# Editing an antibody Fv against ThiS

The target was the sulfur carrier protein ThiS from Gammaproteobacteria.

Target sequence: MKIQVNEQVVEVADNTNIERLLLQLDKPLMGSAVAVNQEVITRSQWESYIINEGDNISLFQAIAGG

Starting Fv, numbered sequentially along each chain: VH: EVQLLQSGAELVRPGALVKLSCKASGFTITDYYIHWVKQRPEQGLEWFGWILPEGGVIIYDPKFQGKASITADTSSNTAYLQLSSLTSEDTAVYYCAGAKDGELYIEYWGQGTSVTVSS VL: DVLMTQTPLSLPVSLGDQASISCRSSQSLLRSNGNNEIEWYLQKPGQSPKLLIYKASNRASGVPDRFSGSGSGTDFTLKISRVEAEDLGVYYCFQSNLLPPTFGGGTKLEIK

A model of the two together, with the target as the first chain:
Amino acid sequence: MKIQVNEQVVEVADNTNIERLLLQLDKPLMGSAVAVNQEVITRSQWESYIINEGDNISLFQAIAGG
Amino acid sequence: EVQLLQSGAELVRPGALVKLSCKASGFTITDYYIHWVKQRPEQGLEWFGWILPEGGVIIYDPKFQGKASITADTSSNTAYLQLSSLTSEDTAVYYCAGAKDGELYIEYWGQGTSVTVSS
Amino acid sequence: DVLMTQTPLSLPVSLGDQASISCRSSQSLLRSNGNNEIEWYLQKPGQSPKLLIYKASNRASGVPDRFSGSGSGTDFTLKISRVEAEDLGVYYCFQSNLLPPTFGGGTKLEIK
Repeated sequence: MKIQVNEQVVEVADNTNIERLLLQLDKPLMGSAVAVNQEVITRSQWESYIINEGDNISLFQAIAGG
Repeated sequence: EVQLLQSGAELVRPGALVKLSCKASGFTITDYYIHWVKQRPEQGLEWFGWILPEGGVIIYDPKFQGKASITADTSSNTAYLQLSSLTSEDTAVYYCAGAKDGELYIEYWGQGTSVTVSS
Repeated sequence: DVLMTQTPLSLPVSLGDQASISCRSSQSLLRSNGNNEIEWYLQKPGQSPKLLIYKASNRASGVPDRFSGSGSGTDFTLKISRVEAEDLGVYYCFQSNLLPPTFGGGTKLEIK
């Protein structure tokens, strides 16, 4: 399925959750924040939140990455 | 007992820099999003940022970016707010507040820190 | 930004009256999970805000049952069935669902 991440098209497998998306994009699980369609999804919810086709995802990263 | 204890009042001159502290007790800040909220004298509440202290990711309201710098020290269970290039518009009470990871609502509030910018 | 419009701005009451405060959001606060993510806070004179209602209708711990929240989507109401002196202060609605989080302008509950 196709989604947008920070305004770029990304292809992911069906039933991908937010945690798997971050791992696929090589983003740290510590030091990230996520909104889906402007809705904040807190870190503890990432393993249970299933991404849908056409979702617009905003990723925020800590400066200097660890 | 759950508490957010903020540092004492600040009286400063224009152009100064201040760093305010917000120490948690009764819970660990790594399980929380720590919000910062401004309230000018006799005005309403204005959100301007939060931090997830574990990992240090921060979201600012764009109006406060450059003015405010939010940090946290997980080893001391303390969040910090630094305000720079102070003007009379920065005279306010600044609150820290906690929202547990998994919830979106703010549950706990600090007592607030008064910052007065006076020439 | 999501605009949170509270009415009235000032609400003078007598003790024992029912009070009703409205909050309207410029965008729906109904999340995909079915929750309406809106909160009500009371700020008493000289104090920090205190959580009264979360997720539109749930009373926070220690909040008397004379407080109730209702509404869905964009229209929300806080009701106080019998106003007591300890209820005086400024009431704020708040949403943290959509970035950036935003407060309503406040409603001052005062004795007439």

All structures and effects described here came from a prediction model and may not reflect real binding.

## VH G102A and VL L98D

With VH G102A and VL L98D, the Fv was predicted to bind ThiS far less readily. In the template, the best design so far, the backbone of VH G102 in CDR-H3 hydrogen-bonded to target T42 and S44, while VL L98 in CDR-L3 lay against target Q38 and E39. The mutant could not be placed reliably. A methyl group may have crowded the close backbone approach, or the aspartate may have been repelled by target E39. Neither edit was kept.

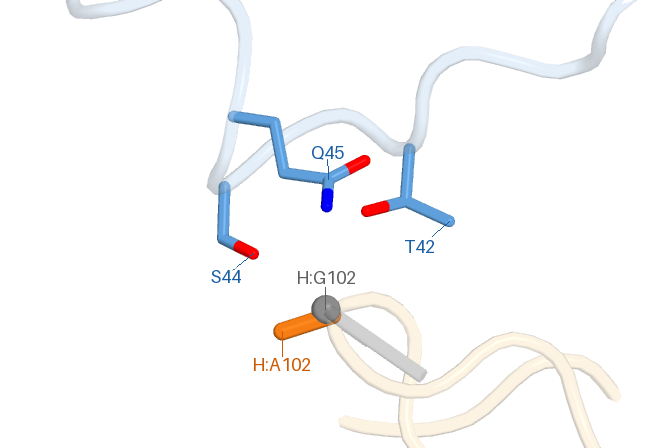
VH G102A overlaid on the template's pose beside target T42, S44 and Q45, with the old side chain gray, the new one orange and the target blue. These views use one predicted model apiece and draw its polar contacts as dashes; the discussion ignores those that don't recur across predictions.

## VH G55N

VH G55N was predicted to reduce affinity sharply relative to the template. The CDR-H2 glycine had only grazed target M30, G31 and A62, and the asparagine mutant gave no trustworthy complex. Such light contacts did not explain so large a loss, and the glycine stayed.

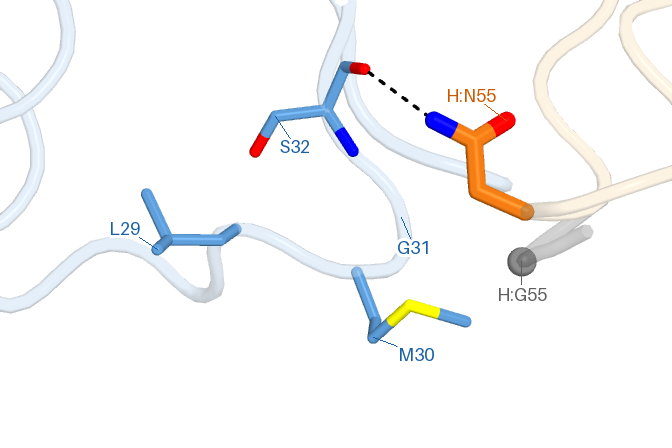
VH G55N near target L29, M30, G31 and S32.

## VH I29F and VH D101E

VH I29F with VH D101E strengthened predicted binding. Position 29, in CDR-H1, made no persistent target contact with either side chain. VH D101 in CDR-H3 had hydrogen-bonded to target T42, R43 and S44 and formed a salt bridge with R43. The longer glutamate kept only packing against R43 and a hydrogen bond to its backbone. VH T30 and Y33 lost their hold on this stretch, while the backbone of VH E54 gained a hydrogen bond to target R43.

The shorter contact list did not account for the gain. The phenylalanine may have settled CDR-H1 from within, but neither edit was tested alone. This mutant became the template.

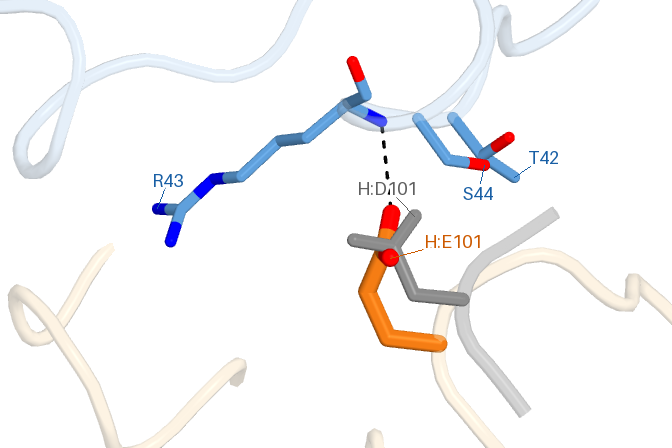
VH D101E beside target T42, R43 and S44.

## VH E54Q and VH G55D

In the model, VH E54Q with VH G55D made for a much worse binder. VH E54 in CDR-H2 had rested on target M30 and reached target R43 through its backbone; the glutamine hydrogen-bonded to R43 but left M30. The new aspartate packed against target M30 and G31, hydrogen-bonded to the G31 backbone and formed a salt bridge with R43.

Nearby, VH L52 came away from target R43, and VH V57 gave up target Q61 for G31. The rearranged loop may have cost more than the new polar contacts returned. The template was unchanged.

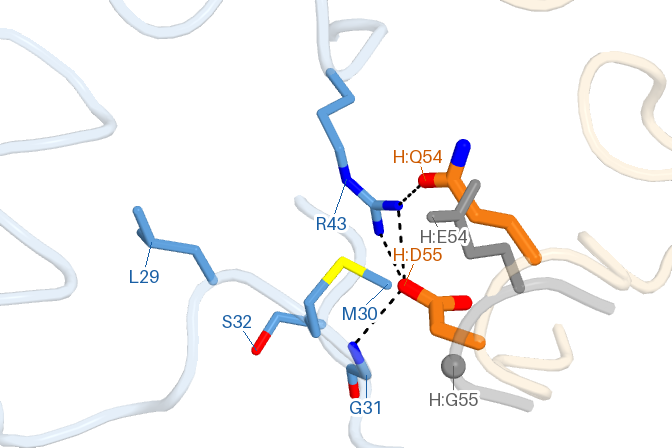
VH E54Q and VH G55D with target L29, M30, G31, S32 and R43.

## VH L104V and VL L98F

VH L104V with VL L98F seemed, in the prediction, to diminish affinity greatly. VH L104 in CDR-H3 had packed against target V40, and VL L98 against target Q38. No dependable pose emerged for the mutant. Valine may have been too short to cover V40, or phenylalanine too bulky beside Q38, and both edits were dropped.

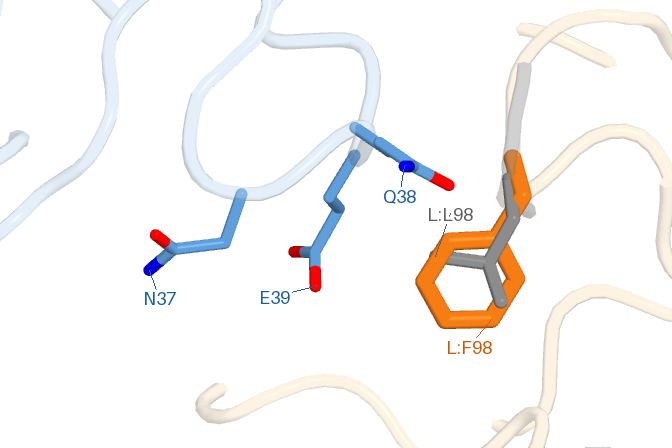
VL L98F beside target N37, Q38 and E39.

## VH E54K and VH L104P

Carrying VH E54K and VH L104P, the Fv was expected to bind much less readily. The template had used VH E54 against target M30 and R43, and VH L104 against target V40, whereas the mutant found no convincing position. Lysine would bring a positive charge close to target R43, and proline would restrict the CDR-H3 backbone while shortening its hydrophobic reach. Either could have been responsible, and neither went forward.

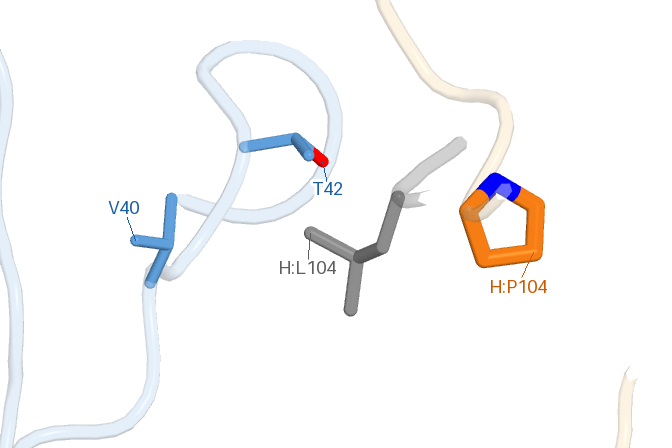
VH L104P overlaid on the template's pose near target V40 and T42.

## VH W50M and VL R31A

VH W50M with VL R31A was predicted to preserve affinity at about the template's level. VH W50 in CDR-H2 had only brushed target A33 and V40, and the methionine made no lasting contact. VL R31 in CDR-L1 had lain along target E39 and hydrogen-bonded to the V40 backbone, whereas alanine scarcely reached E39.

VH L52, E54 and E101 each lost an interaction with target R43, but VH V57 picked up target G31 and A62, and VH L104 picked up target T42. That packing may have offset the losses. Neither large side chain looked indispensable, though the template stayed as it was.

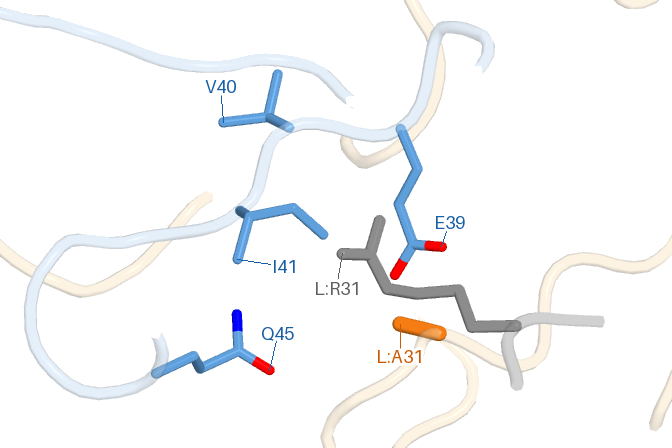
VL R31A near target E39, V40, I41 and Q45.

## VH G56S

VH G56S severely weakened modelled binding. Glycine and serine alike only skimmed target A62, although neighbouring VH V57 exchanged target Q61 for G31. The edited residue's own contacts offered no explanation. Glycine can adopt backbone angles that other residues resist, and this CDR-H2 turn may have depended on them. The edit was discarded.

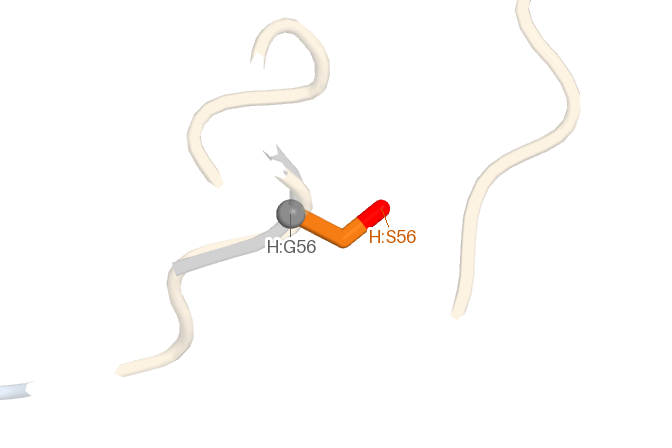
VH G56S, with no target residue close enough to be drawn.

## VH E101R and VL L98H

Against ThiS, VH E101R with VL L98H made for a far poorer predicted binder. VH E101 had packed against target R43 and hydrogen-bonded to its backbone, and VL L98 had rested on target Q38. The mutant's placement was uncertain. Repulsion between the new arginine and R43 was a plausible cause, but the histidine could also have contributed. The template was retained.

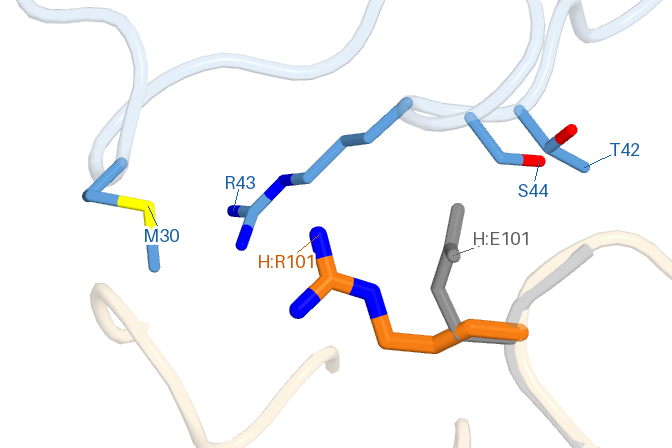
VH E101R overlaid on the template's pose among target M30, T42, R43 and S44.

## VH V57K

VH V57K appeared to cut computed affinity steeply. The CDR-H2 valine had sat against target S32, A33, F60 and Q61, a largely uncharged patch of strand residues. With lysine, the model settled on no credible complex. A long, charged side chain probably could not be accommodated where a compact hydrophobic one had fitted, so valine remained.

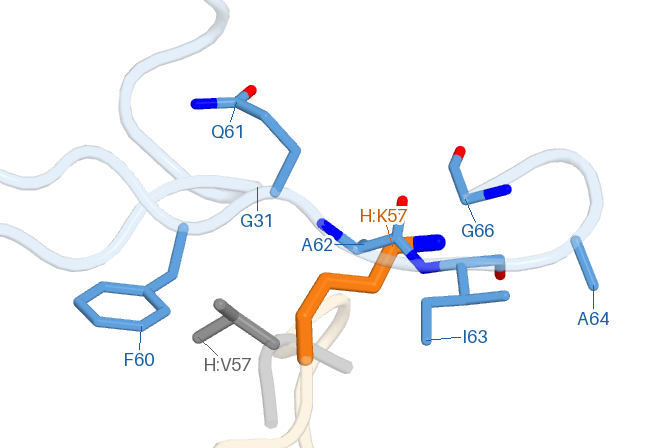
VH V57K overlaid on the template's pose near target G31, F60, Q61, A62, I63, A64 and G66.

## VH G56D

With VH G56D, the Fv was again predicted to bind far less readily. Like the glycine, the aspartate made only glancing contact with target A62, and VH V57 once more shifted from target Q61 to G31. That serine and aspartate behaved alike suggested that the loss of glycine mattered more than the chemistry replacing it. The edit was not kept.

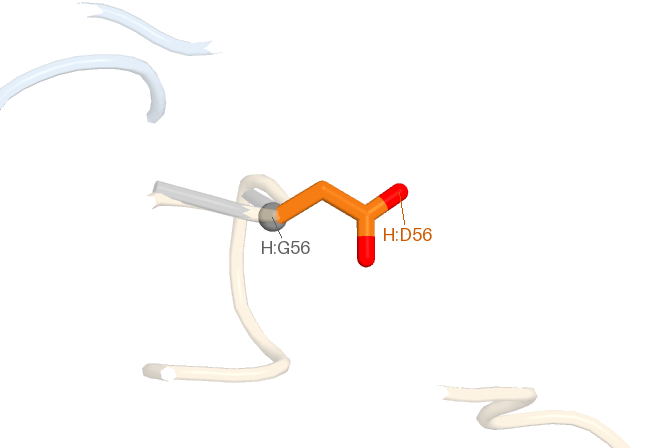
VH G56D, with no target residue near enough to show.

## VH I59V and VL R31N

VH I59V with VL R31N was predicted to enhance affinity over the template. The smaller valine in CDR-H2 still packed against target F60. The asparagine gave up the arginine's packing on target E39 and its hydrogen bond to the V40 backbone, staying only marginally in touch with E39.

Meanwhile VL S32 gained hydrogen bonds to target E39 through both backbone and side chain, and VH L104 added packing against target T42. Removing the long arginine may have let CDR-L1 seat better, although the credit could not be divided between the edits. Both entered the template.

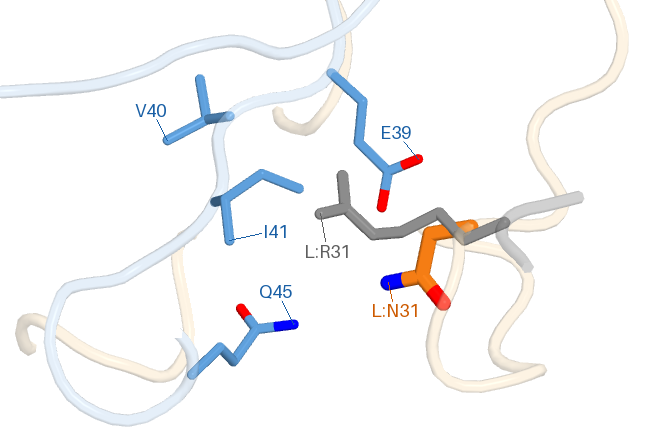
VL R31N near target E39, V40, I41 and Q45.

## VL P101Y

VL P101Y strengthened binding in the model. The CDR-L3 proline had made no consistent contact, and the tyrosine only just reached target V40. VH W50, however, now packed against V40. VL N97 lost its packing on target E39 and its backbone hydrogen bond with V40, and VH E101 stopped packing against target R43.

The edit stood alone, so the gain belonged to it, but the effect was probably indirect. The ring may have filled space between the variable domains and supported VH W50 against the target. This mutant became the template.

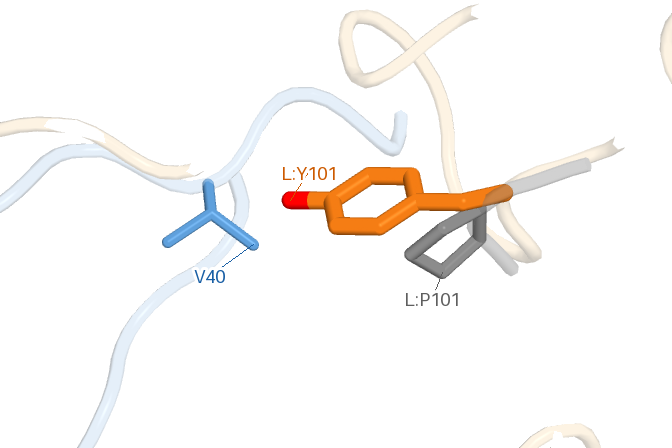
VL P101Y beside target V40.

## VH V57F

VH V57F made for a much worse binder by prediction. Phenylalanine kept the valine's contacts with target S32, A33, F60 and Q61 and spread to G31 and A62, while VH E54 formed a salt bridge with target R43. However, VH W50 lost target A33 and V40, and VH L52 lost R43. The larger ring may have propped CDR-H2 away from the surface, suggesting that hydrophobicity alone was not enough here. Valine was retained.

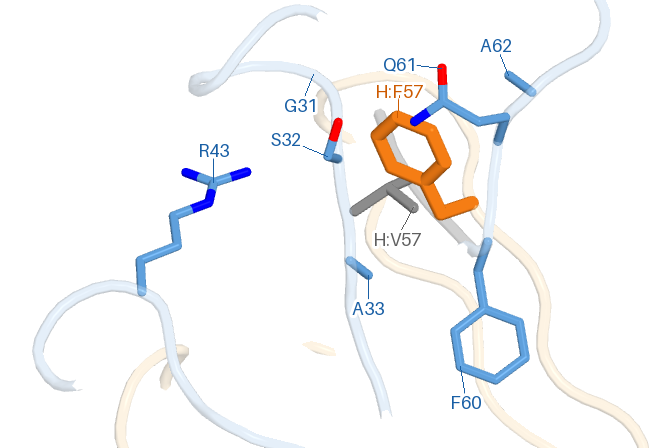
VH V57F among target G31, S32, A33, R43, F60, Q61 and A62.

## VH G55D and VL L98I

VH G55D with VL L98I seemed to leave predicted affinity essentially intact. Where glycine had hardly made contact, the aspartate again packed against target M30 and G31, hydrogen-bonded to the G31 backbone and paired with R43. Isoleucine kept the leucine's contact with target Q38 but not E39. VH W50 lost target A33, and VH L52 and the VH E54 backbone let go of target R43.

Position 55 therefore did not strictly require glycine, and the salt bridge may have supplied compensation that asparagine could not. The earlier loss with VH G55D might have reflected VH E54Q, although the template had also changed since. Neither edit was adopted.

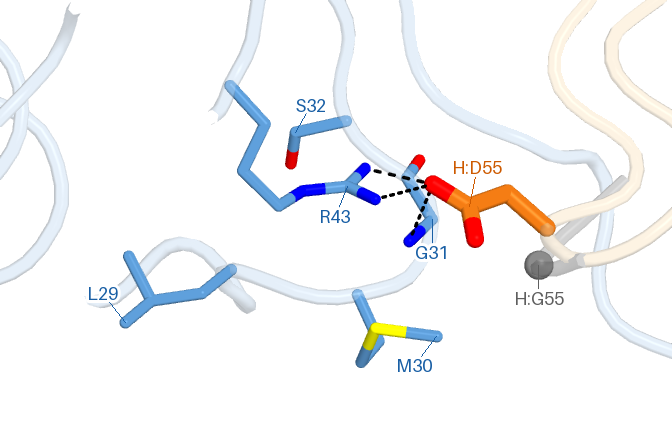
VH G55D with target L29, M30, G31, S32 and R43.

## VL S32H and VL N97K

With VL S32H and VL N97K, the Fv was expected to bind about as before. The CDR-L1 histidine preserved the serine's hydrogen bonds to target E39 and added packing against E39, I41 and Y49. VL N97 in CDR-L3 had lightly brushed target Q38, E39 and V40, and the lysine lay against E39 without forming a salt bridge. This edge apparently had room for larger residues but offered no net reward, so the template stood.

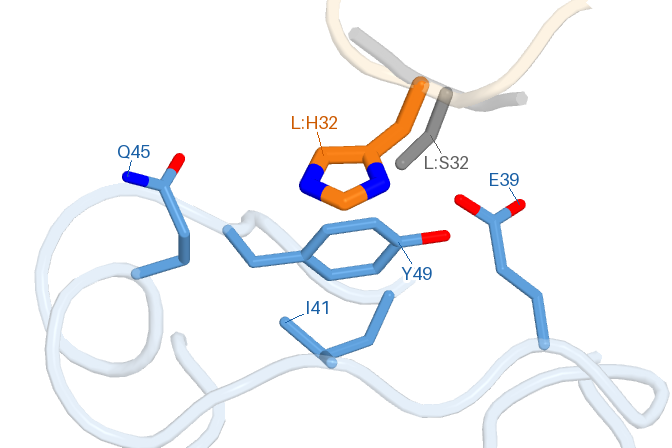
VL S32H beside target E39, I41, Q45 and Y49.

## VH V57H and VL L98G

VH V57H with VL L98G was predicted to reduce affinity heavily. Histidine covered the valine's patch, extended to target G31 and A62, and hydrogen-bonded to the target backbone at G31, F60, Q61 and A62. Glycine lost the leucine's packing on target Q38 and E39, only grazing Q38.

VH W50 moved from target A33 and V40 to F60, VH L52 left target R43, and VH E54 gained packing on target G31 and a salt bridge with R43. The resemblance to VH V57F pointed to excess bulk again, though removing the leucine may also have hurt. Both edits were discarded.

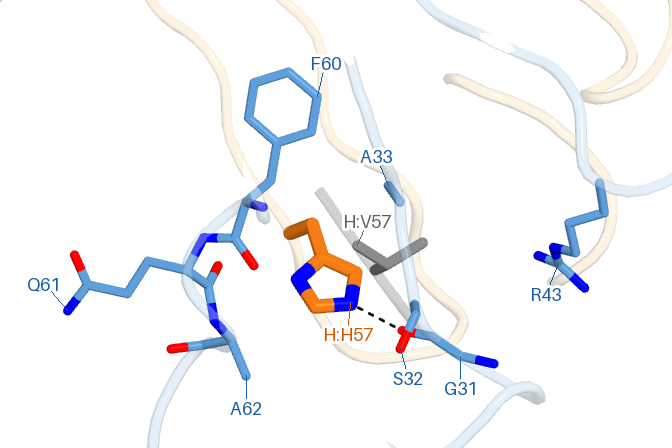
VH V57H among target G31, S32, A33, R43, F60, Q61 and A62.

## The resulting design

The best design carried VH I29F, I59V and D101E with VL R31N and P101Y. It was predicted to bind far better than the starting Fv, with a confidently modelled interface.

Final sequence: VH: EVQLLQSGAELVRPGALVKLSCKASGFTFTDYYIHWVKQRPEQGLEWFGWILPEGGVIVYDPKFQGKASITADTSSNTAYLQLSSLTSEDTAVYYCAGAKEGELYIEYWGQGTSVTVSS VL: DVLMTQTPLSLPVSLGDQASISCRSSQSLLNSNGNNEIEWYLQKPGQSPKLLIYKASNRASGVPDRFSGSGSGTDFTLKISRVEAEDLGVYYCFQSNLLPYTFGGGTKLEIK

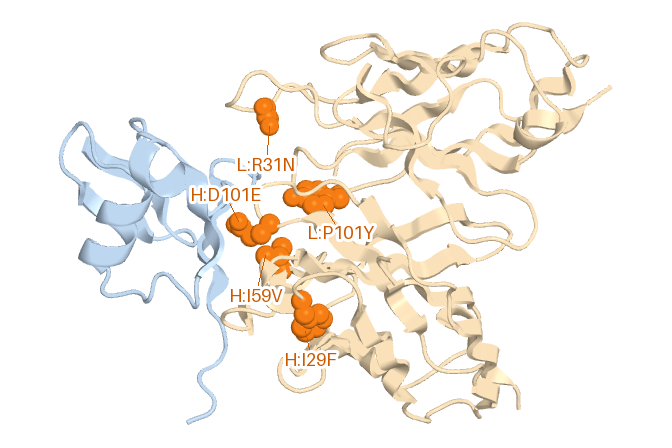
The final complex, with ThiS pale blue, the Fv pale orange and side chains that differ from the start shown as orange spheres.

## What ThiS wants from a binder

The predictions favored close hydrophobic packing around target A33, V40 and F60. Compact VH V57 covered target S32, A33, F60 and Q61, with VH V59 and VL L99 also on F60. VH W50, VH L104 and VL L99 converged on target V40, with VL Y101 apparently helping indirectly, although the tryptophan had been replaceable in an earlier template.

At the margins, the predictions favored acidic residues at VH 54 and 101 near target R43, with VH L52 packed against it. Hydrogen bonds ran from VL S32 to target E39, from VL N33 to target Q45 and from the VL L99 backbone to target Q38. A short side chain sufficed at VL 31, and leucine or isoleucine suited VL 98 beside target Q38.

The clearest things to avoid were larger residues at VH 57, replacing VH G56, and asparagine at VH 55. Positive charge near target R43, changes to VH G102 or L104, and non-aliphatic residues at VL 98 also looked unfavorable, but only in paired edits. Extra contacts alone were a poor guide to predicted affinity, particularly when they came at the expense of neighbouring packing.